Designing an antibody against ribosomal protein bL33m

The target is the large ribosomal subunit protein bL33m from Saccharomycetales: MVKVKSKNSVIKLLSTAASGYSRYISIKKGAPLVTQVRYDPVVKRHVLFKEAKKRKVAERKPLDFLRTAK

The starting antibody Fv, with its heavy and light chains each numbered sequentially, is: VH: EVQLVESGGGLVQPDGSLRLSCAVSGYSLDDIGTDNWIRQAPGKGLEWVASVDHTEFESYNPSVKGRITISRDDSKNTFYLQMNSLRAEDTAVYYCAREVYTDEGKIMDVWGQGTLVTVSS VL: DIQLTQSPSSLSASVGDRVTITCRASQSLYDDGVSALNWYQQKPGKAPKLLIYAASNLQSGVPSRFSGSGSGTDFTLTISSLQPEDFATYYCQQYLVDRPTFGQGTKVEIK

Predicted structure:
Amino acid sequence: MVKVKSKNSVIKLLSTAASGYSRYISIKKGAPLVTQVRYDPVVKRHVLFKEAKKRKVAERKPLDFLRTAK
Amino acid sequence: EVQLVESGGGLVQPDGSLRLSCAVSGYSLDDIGTDNWIRQAPGKGLEWVASVDHTEFESYNPSVKGRITISRDDSKNTFYLQMNSLRAEDTAVYYCAREVYTDEGKIMDVWGQGTLVTVSS
Amino acid sequence: DIQLTQSPSSLSASVGDRVTITCRASQSLYDDGVSALNWYQQKPGKAPKLLIYAASNLQSGVPSRFSGSGSGTDFTLTISSLQPEDFATYYCQQYLVDRPTFGQGTKVEIK
């Protein structure tokens, strides 16, 4: 069976409190780097979460394919 | 059917090295989840050793960090435990286990049969 | 590290008895309405088998005589009517943080 490749990836975000707590979120492949402020139940406060591993971020092209009148 | 099969255990001398393999079938290492090594010394409880998740993020028990490395080879659908500078306390049965993420938590739902590592004096 | 302490370390019971095993965590395992604790059964010479997840949810295929309760730091595994096949060692396990830890185990022997 041929697998249909998903447009989304599930990535890991680590608590910057270094508590070992992590979150998983779904993103579109190639999306910009994600940071979130979320509750960390180990340290019992809201902290910044950052991506656990570097990934290839989609290149933003300054020239979009503009729709042309036909 | 999901299966995990450990191999590579055996008798090794102190300060020696050994590489364990866990061949998986019925799922891909790229599937959302984490793949784990758990060990159990004779007559003792379970101890988590290391893991690698679908993003290739590696985690290690502090007691083994620096001596033990987890890795994976997607082309063989296999993940590994490289053990160096082995000590008597590393004698154990080593299990590999698949960890899946559910709506209500993370569970190690499928385990291999284990492979015995013996570090002789 | 999050330490898990089980009690008792071992017990002997008769077929039909109600068995209770406790697990205490060194810090709260509560996360957004769920306590991050699993229970496993291990028979001699075999790999562990999942029984209960998220403190109280019965895994598919596990007999209904097994149940889990508790939240935060104090958890209980109960076998309502012990059967001969329940002779095993039982472990609690936390997954609140990336480095999971297990309790030391509770061995259940059947007389």

All structures here are computer models, and every effect on binding is predicted from them rather than measured.

Round 1. What happens with heavy T34->N and heavy K106->Q together? T34, in CDR-H1, grazes target Y24, and K106, in CDR-H3, lies at the edge of target S22 and Y24.

Result: The pair comes out far behind in the prediction, and the starting sequence remains the working design. The variant has no reliable bound pose. Such faint original contacts do not explain the loss, and neither replacement can be singled out.

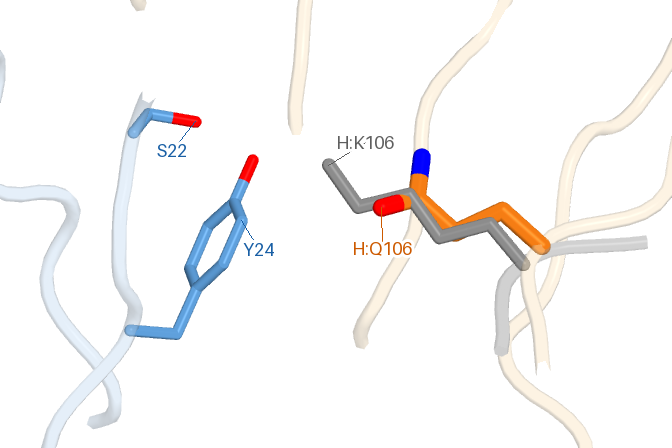
Heavy K106->Q is shown near target S22 and Y24, with the old side chain gray, the new one orange and target residues blue, as in all the close-ups. In every panel, a dashed line is a polar contact in that particular model; the text goes by what most predictions agree on, which may be fewer bonds.

Round 2. What does light D98->Y do? This CDR-L3 aspartate forms a salt bridge with target K12 and a hydrogen bond to target S22, while its backbone hydrogen-bonds to that of target G20.

Result: The replacement is predicted to impair binding and is set aside. The model cannot place the variant with confidence. Tyrosine has no charge to pair with the lysine, and its ring is probably a poor fit where a small carboxylate sat between polar partners.

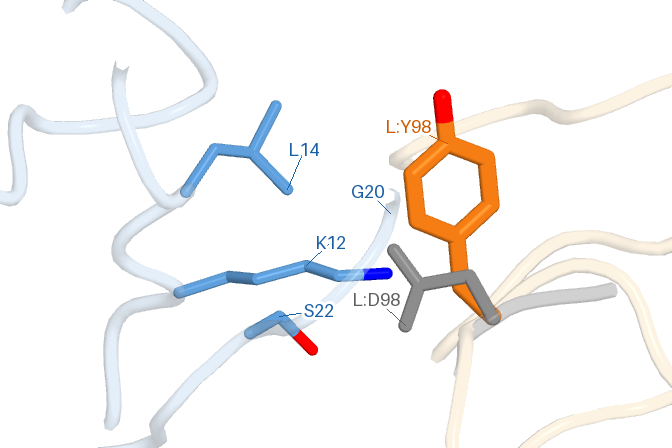
Light D98->Y is shown with target K12, L14, G20 and S22.

Round 3. How does the design respond to light D31->N with light L96->V? D31, in CDR-L1, hydrogen-bonds to target Y21 and rests against both Y21 and P41. L96, in CDR-L3, lies against target Y21 and V42.

Result: Together they are predicted to be strongly deleterious, so the working design stands. No convincing pose emerges. Asparagine removes a charge and valine shortens a hydrophobic side chain, so either could disturb the hold on target Y21.

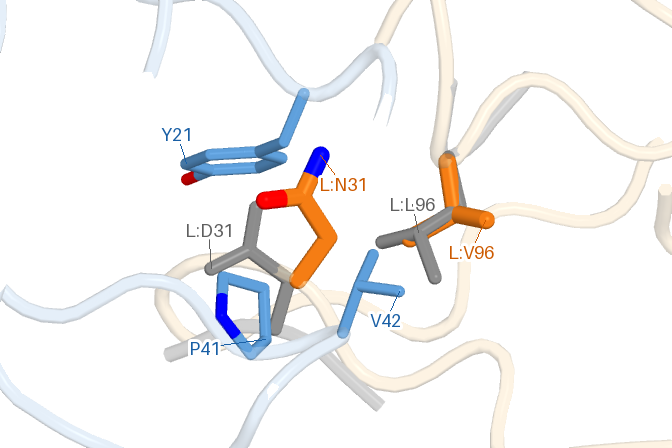
Light D31->N and L96->V, overlaid on the earlier design's pose, are shown with target Y21, P41 and V42.

Round 4. What follows from heavy S59->T and light Y30->L? S59, in CDR-H2, has no consistent contact with the target, and Y30, in CDR-L1, only brushes target P41.

Result: This variant comes out ahead in the prediction and becomes the working design, carrying both replacements forward. T59 stays clear of the target and L30 still only brushes P41, so the contacts do not account for the gain. An effect on loop shape is possible, from either change.

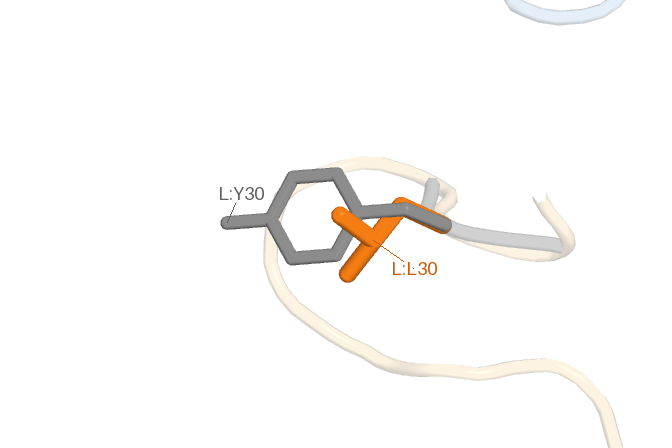
Light Y30->L is shown, with no target residue near enough to be drawn.

Round 5. What is the effect of heavy E56->D and light L96->F? E56, in CDR-H2, has a backbone hydrogen bond with target K53, and L96 sits against target Y21 and V42.

Result: Binding is predicted to be impaired, and neither is kept. D56 makes only glancing contact with K53. F96 lies against target P41 and V42 and no longer against Y21, and elsewhere heavy D53 loses its salt bridge to target K12. The shorter acid or the larger ring may shift how the antibody sits.

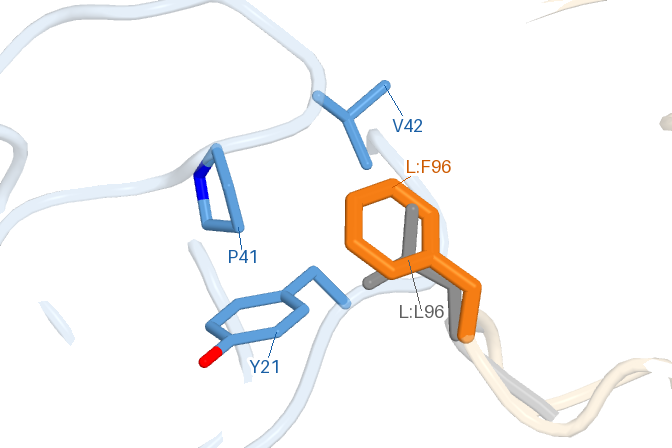
Light L96->F is shown with target Y21, P41 and V42.

Round 6. How do heavy T34->S and heavy T55->L fare? T34 grazes target Y24, while T55, in CDR-H2, makes light contact with target V10, K12 and K53 in the working design.

Result: The prediction puts this pair behind, and it is dropped. S34 has no regular target contact. L55 presses against target V10, I11, K12 and Y24 and has a backbone hydrogen bond with K53, but heavy I32 loses its packing on V10. The bulkier leucine may unsettle its neighbours, although its effect is not isolated. A side chain can touch more of the target without the design improving.

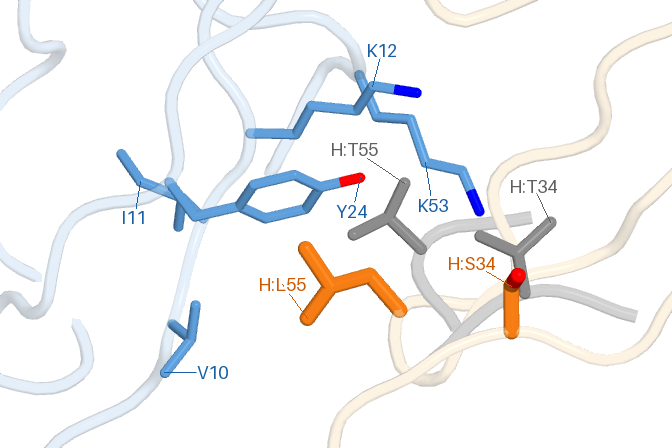
Heavy T55->L and T34->S are shown with target V10, I11, K12, Y24 and K53.

Round 7. What if light V97->S is combined with light D98->T? In CDR-L3, V97 rests on target G20, and D98 has its salt bridge to target K12 and hydrogen bonds to G20 and S22.

Result: The combination is predicted to impair binding severely and is not adopted. Its placement on the target is uncertain. A nonpolar contact and a negative charge are removed at once, and both losses may contribute.

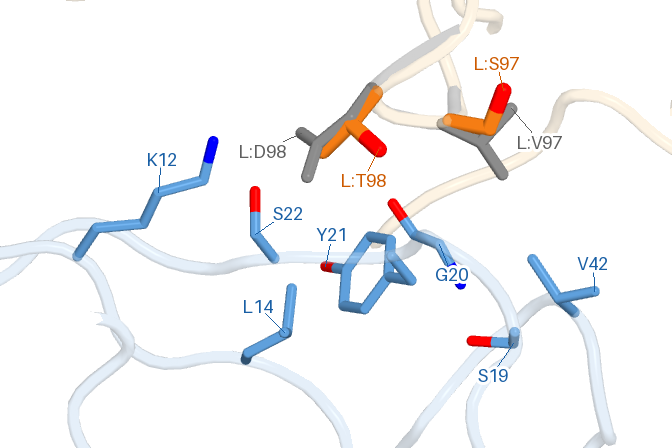
Light D98->T and V97->S, overlaid on the earlier design's pose, are shown with target K12, L14, S19, G20, Y21, S22 and V42.

Round 8. What does light V97->T do alone? The valine lies against target G20, and threonine has nearly the same shape, with a hydroxyl in place of a methyl.

Result: It is predicted to be deleterious, so valine stays. T97 still rests on G20, but the heavy chain's contacts change. Heavy E56 exchanges its backbone hydrogen bond with target K53 for a salt bridge, heavy F57 stops packing on K53, and heavy Y101, in CDR-H3, loses its hydrogen bond to target Y24. The likely lesson is that position 97 prefers a nonpolar side chain, and that a small change here can alter the fit across the interface.

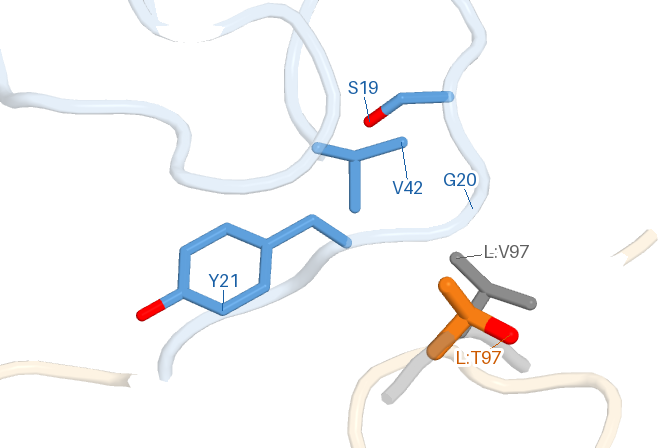
Light V97->T is shown with target S19, G20, Y21 and V42.

Round 9. What comes of heavy H54->F? This CDR-H2 histidine hydrogen-bonds to the backbone of target V10 and packs against V10 and Y24.

Result: The replacement is predicted to improve binding and joins the working design. F54 keeps the packing against V10 and Y24, while the hydrogen bond disappears, as does the packing of heavy I32 on V10. A nonpolar ring probably suits a valine and a tyrosine well enough to outweigh those losses.

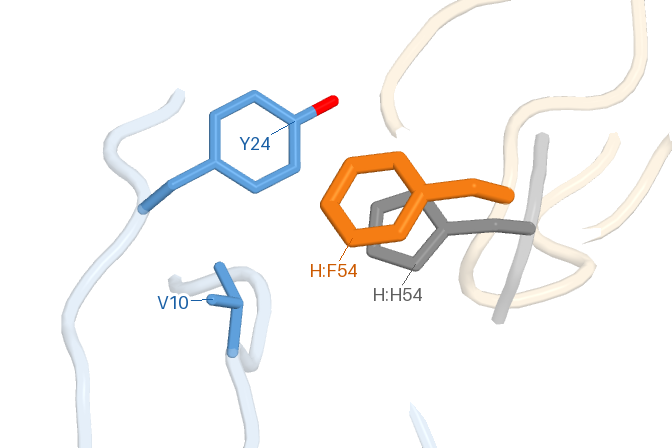
Heavy H54->F is shown with target V10 and Y24.

Round 10. What happens with heavy S28->R and heavy T55->L? S28, in CDR-H1, makes no lasting target contact, and T55 now rests against target Y24.

Result: The variant falls far behind in the prediction and is discarded. R28 finds no steady partner. L55 lies against target I11 and K12 instead of Y24 and has a backbone hydrogen bond with K53. Leucine here has now appeared in two unfavorable pairs, which casts suspicion on it, though arginine may also be unwelcome near such a basic target.

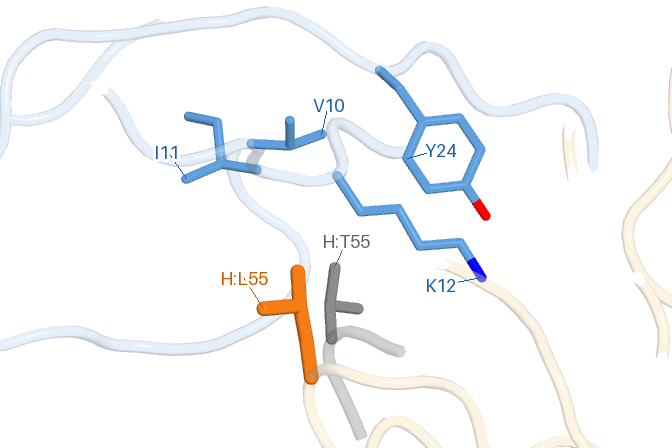
Heavy T55->L is shown with target V10, I11, K12 and Y24.

Round 11. How does the design respond to heavy F54->L with light L96->T? F54 packs against target V10 and Y24, and L96 against target Y21 and V42.

Result: A large loss of binding is predicted, and the working design is unchanged. The model settles on no dependable pose. One replacement removes an aromatic ring and the other makes a hydrophobic residue smaller and more polar, so packing could suffer on both chains.

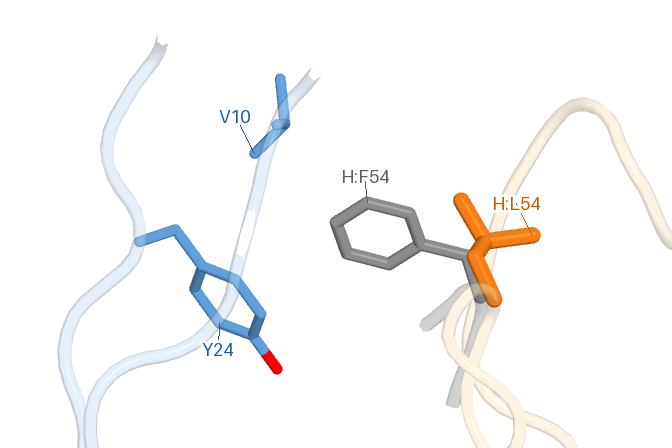
Heavy F54->L, overlaid on the earlier design's pose, is shown with target V10 and Y24.

Round 12. What is the effect of heavy D31->M and heavy F54->V? Heavy D31, in CDR-H1, just reaches target M1, and F54 lies against target V10 and Y24.

Result: These are predicted to be highly deleterious and are left out. M31 has no consistent contact, and V54 only grazes V10 and no longer reaches Y24. Valine is probably too short to fill the ring's place, although the loss of the aspartate may matter too.

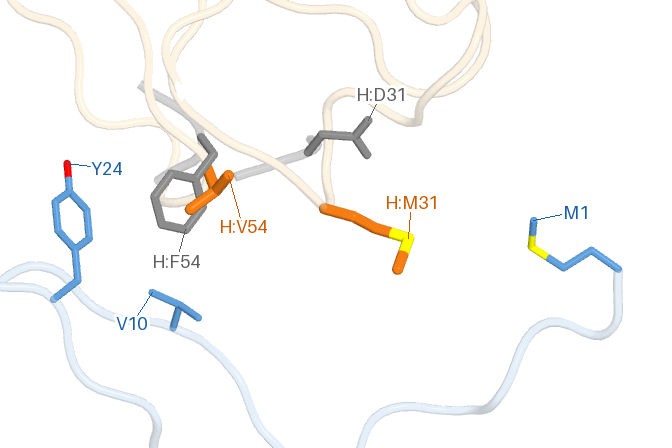
Heavy F54->V and D31->M are shown with target M1, V10 and Y24.

Round 13. What does heavy F57->I do? This CDR-H2 phenylalanine packs against target K12, L14, A52 and K53.

Result: The replacement is predicted to be roughly neutral, and the working design keeps phenylalanine. I57 holds on to K12, A52 and K53 but not L14. Heavy T55 gains packing on target I11, while heavy E56 loses its backbone hydrogen bond with K53. Hydrophobic bulk against the alanine and the lysines' carbon chains seems to be enough, with or without a ring.

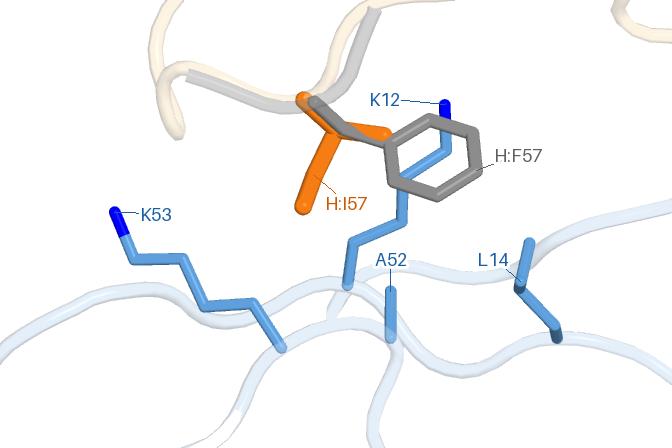
Heavy F57->I is shown with target K12, L14, A52 and K53.

Round 14. What follows from heavy T34->S with light Q27->V? T34 has no regular target contact at this stage, and Q27, in CDR-L1, brushes target V42.

Result: The pair is predicted to be beneficial, and both enter the working design. Neither new residue contacts the target consistently, but heavy D53 now packs against target Y24. The gain is probably indirect and cannot be assigned to either one. T34->S was also part of the unfavorable pair in round 6, so an edit should not be judged from one pairing.

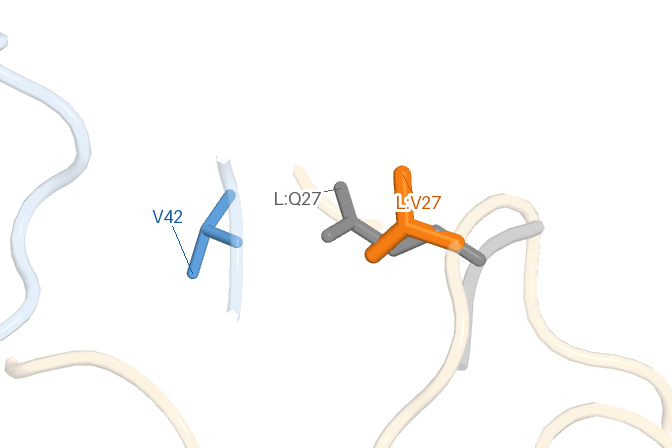
Light Q27->V is shown with target V42.

Round 15. How do light N57->Y and light D98->N fare? N57, in CDR-L2, has no steady contact with the target. D98 forms the salt bridge with target K12 and hydrogen bonds to G20 and S22.

Result: The prediction places them far behind, and neither is retained. Y57 stays off the target. N98 hydrogen-bonds to K12, S22 and the G20 backbone, but the salt bridge is gone, and heavy D53 loses its packing on target Y24. Since asparagine preserves the shape, the missing charge is the likely cause, in keeping with the tyrosine and threonine variants, though Y57 may contribute.

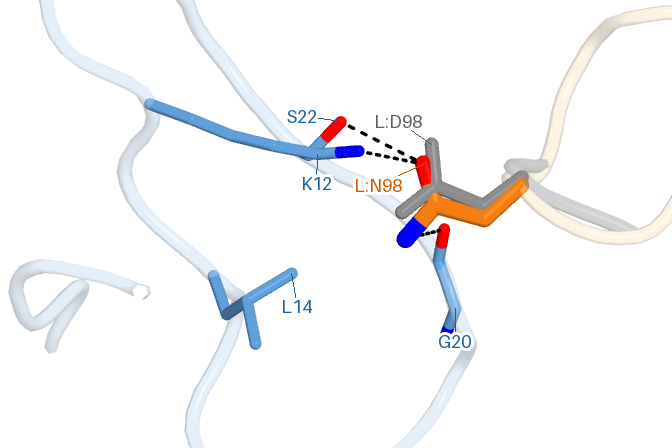
Light D98->N is shown with target K12, L14, G20 and S22.

The best design overall is the one from round 14, carrying heavy T34->S, H54->F and S59->T and light Q27->V and Y30->L. It comes out far ahead of the start in the prediction, and its modelled interface is of moderate confidence.

Its sequence is: VH: EVQLVESGGGLVQPDGSLRLSCAVSGYSLDDIGSDNWIRQAPGKGLEWVASVDFTEFETYNPSVKGRITISRDDSKNTFYLQMNSLRAEDTAVYYCAREVYTDEGKIMDVWGQGTLVTVSS VL: DIQLTQSPSSLSASVGDRVTITCRASVSLLDDGVSALNWYQQKPGKAPKLLIYAASNLQSGVPSRFSGSGSGTDFTLTISSLQPEDFATYYCQQYLVDRPTFGQGTKVEIK

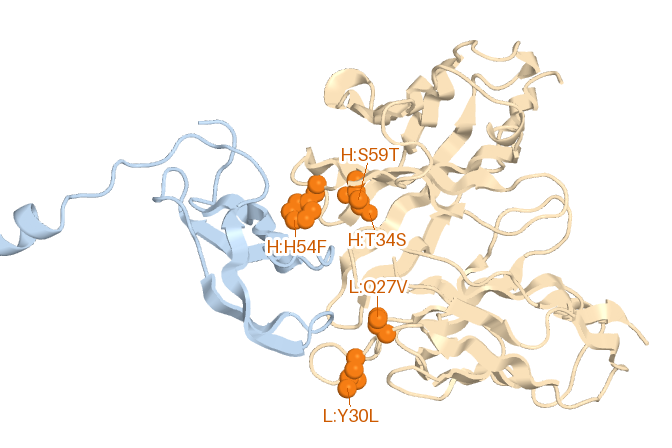
The whole final complex is shown with the target pale blue, the antibody pale orange and the side chains that differ from the start as orange spheres.

For this target, the predictions favor acidic residues around target K12, supplied by heavy D53 and light D98, which also hydrogen-bond to target Y24 and S22 respectively. They favor a nonpolar aromatic ring at heavy 54 against target V10 and Y24, with heavy T55 and Y101 also meeting Y24. Heavy 57 suits a sizeable hydrophobic residue, phenylalanine or isoleucine, against target K12, A52 and K53, next to the backbone hydrogen bond from heavy E56 to K53. On the light chain, valine at 97 is preferred over target G20. D31 and L96 around target Y21, P41 and V42 appear worth keeping, though they were only changed in pairs.

The predictions argue against removing the charge at light 98 or adding a hydroxyl at light 97. Less certainly, because the evidence comes from paired replacements, they disfavor leucine or valine at heavy 54 and leucine at heavy 55. Positions at the edge of the interface can be worth varying, but their contacts are a poor guide to the predicted outcome.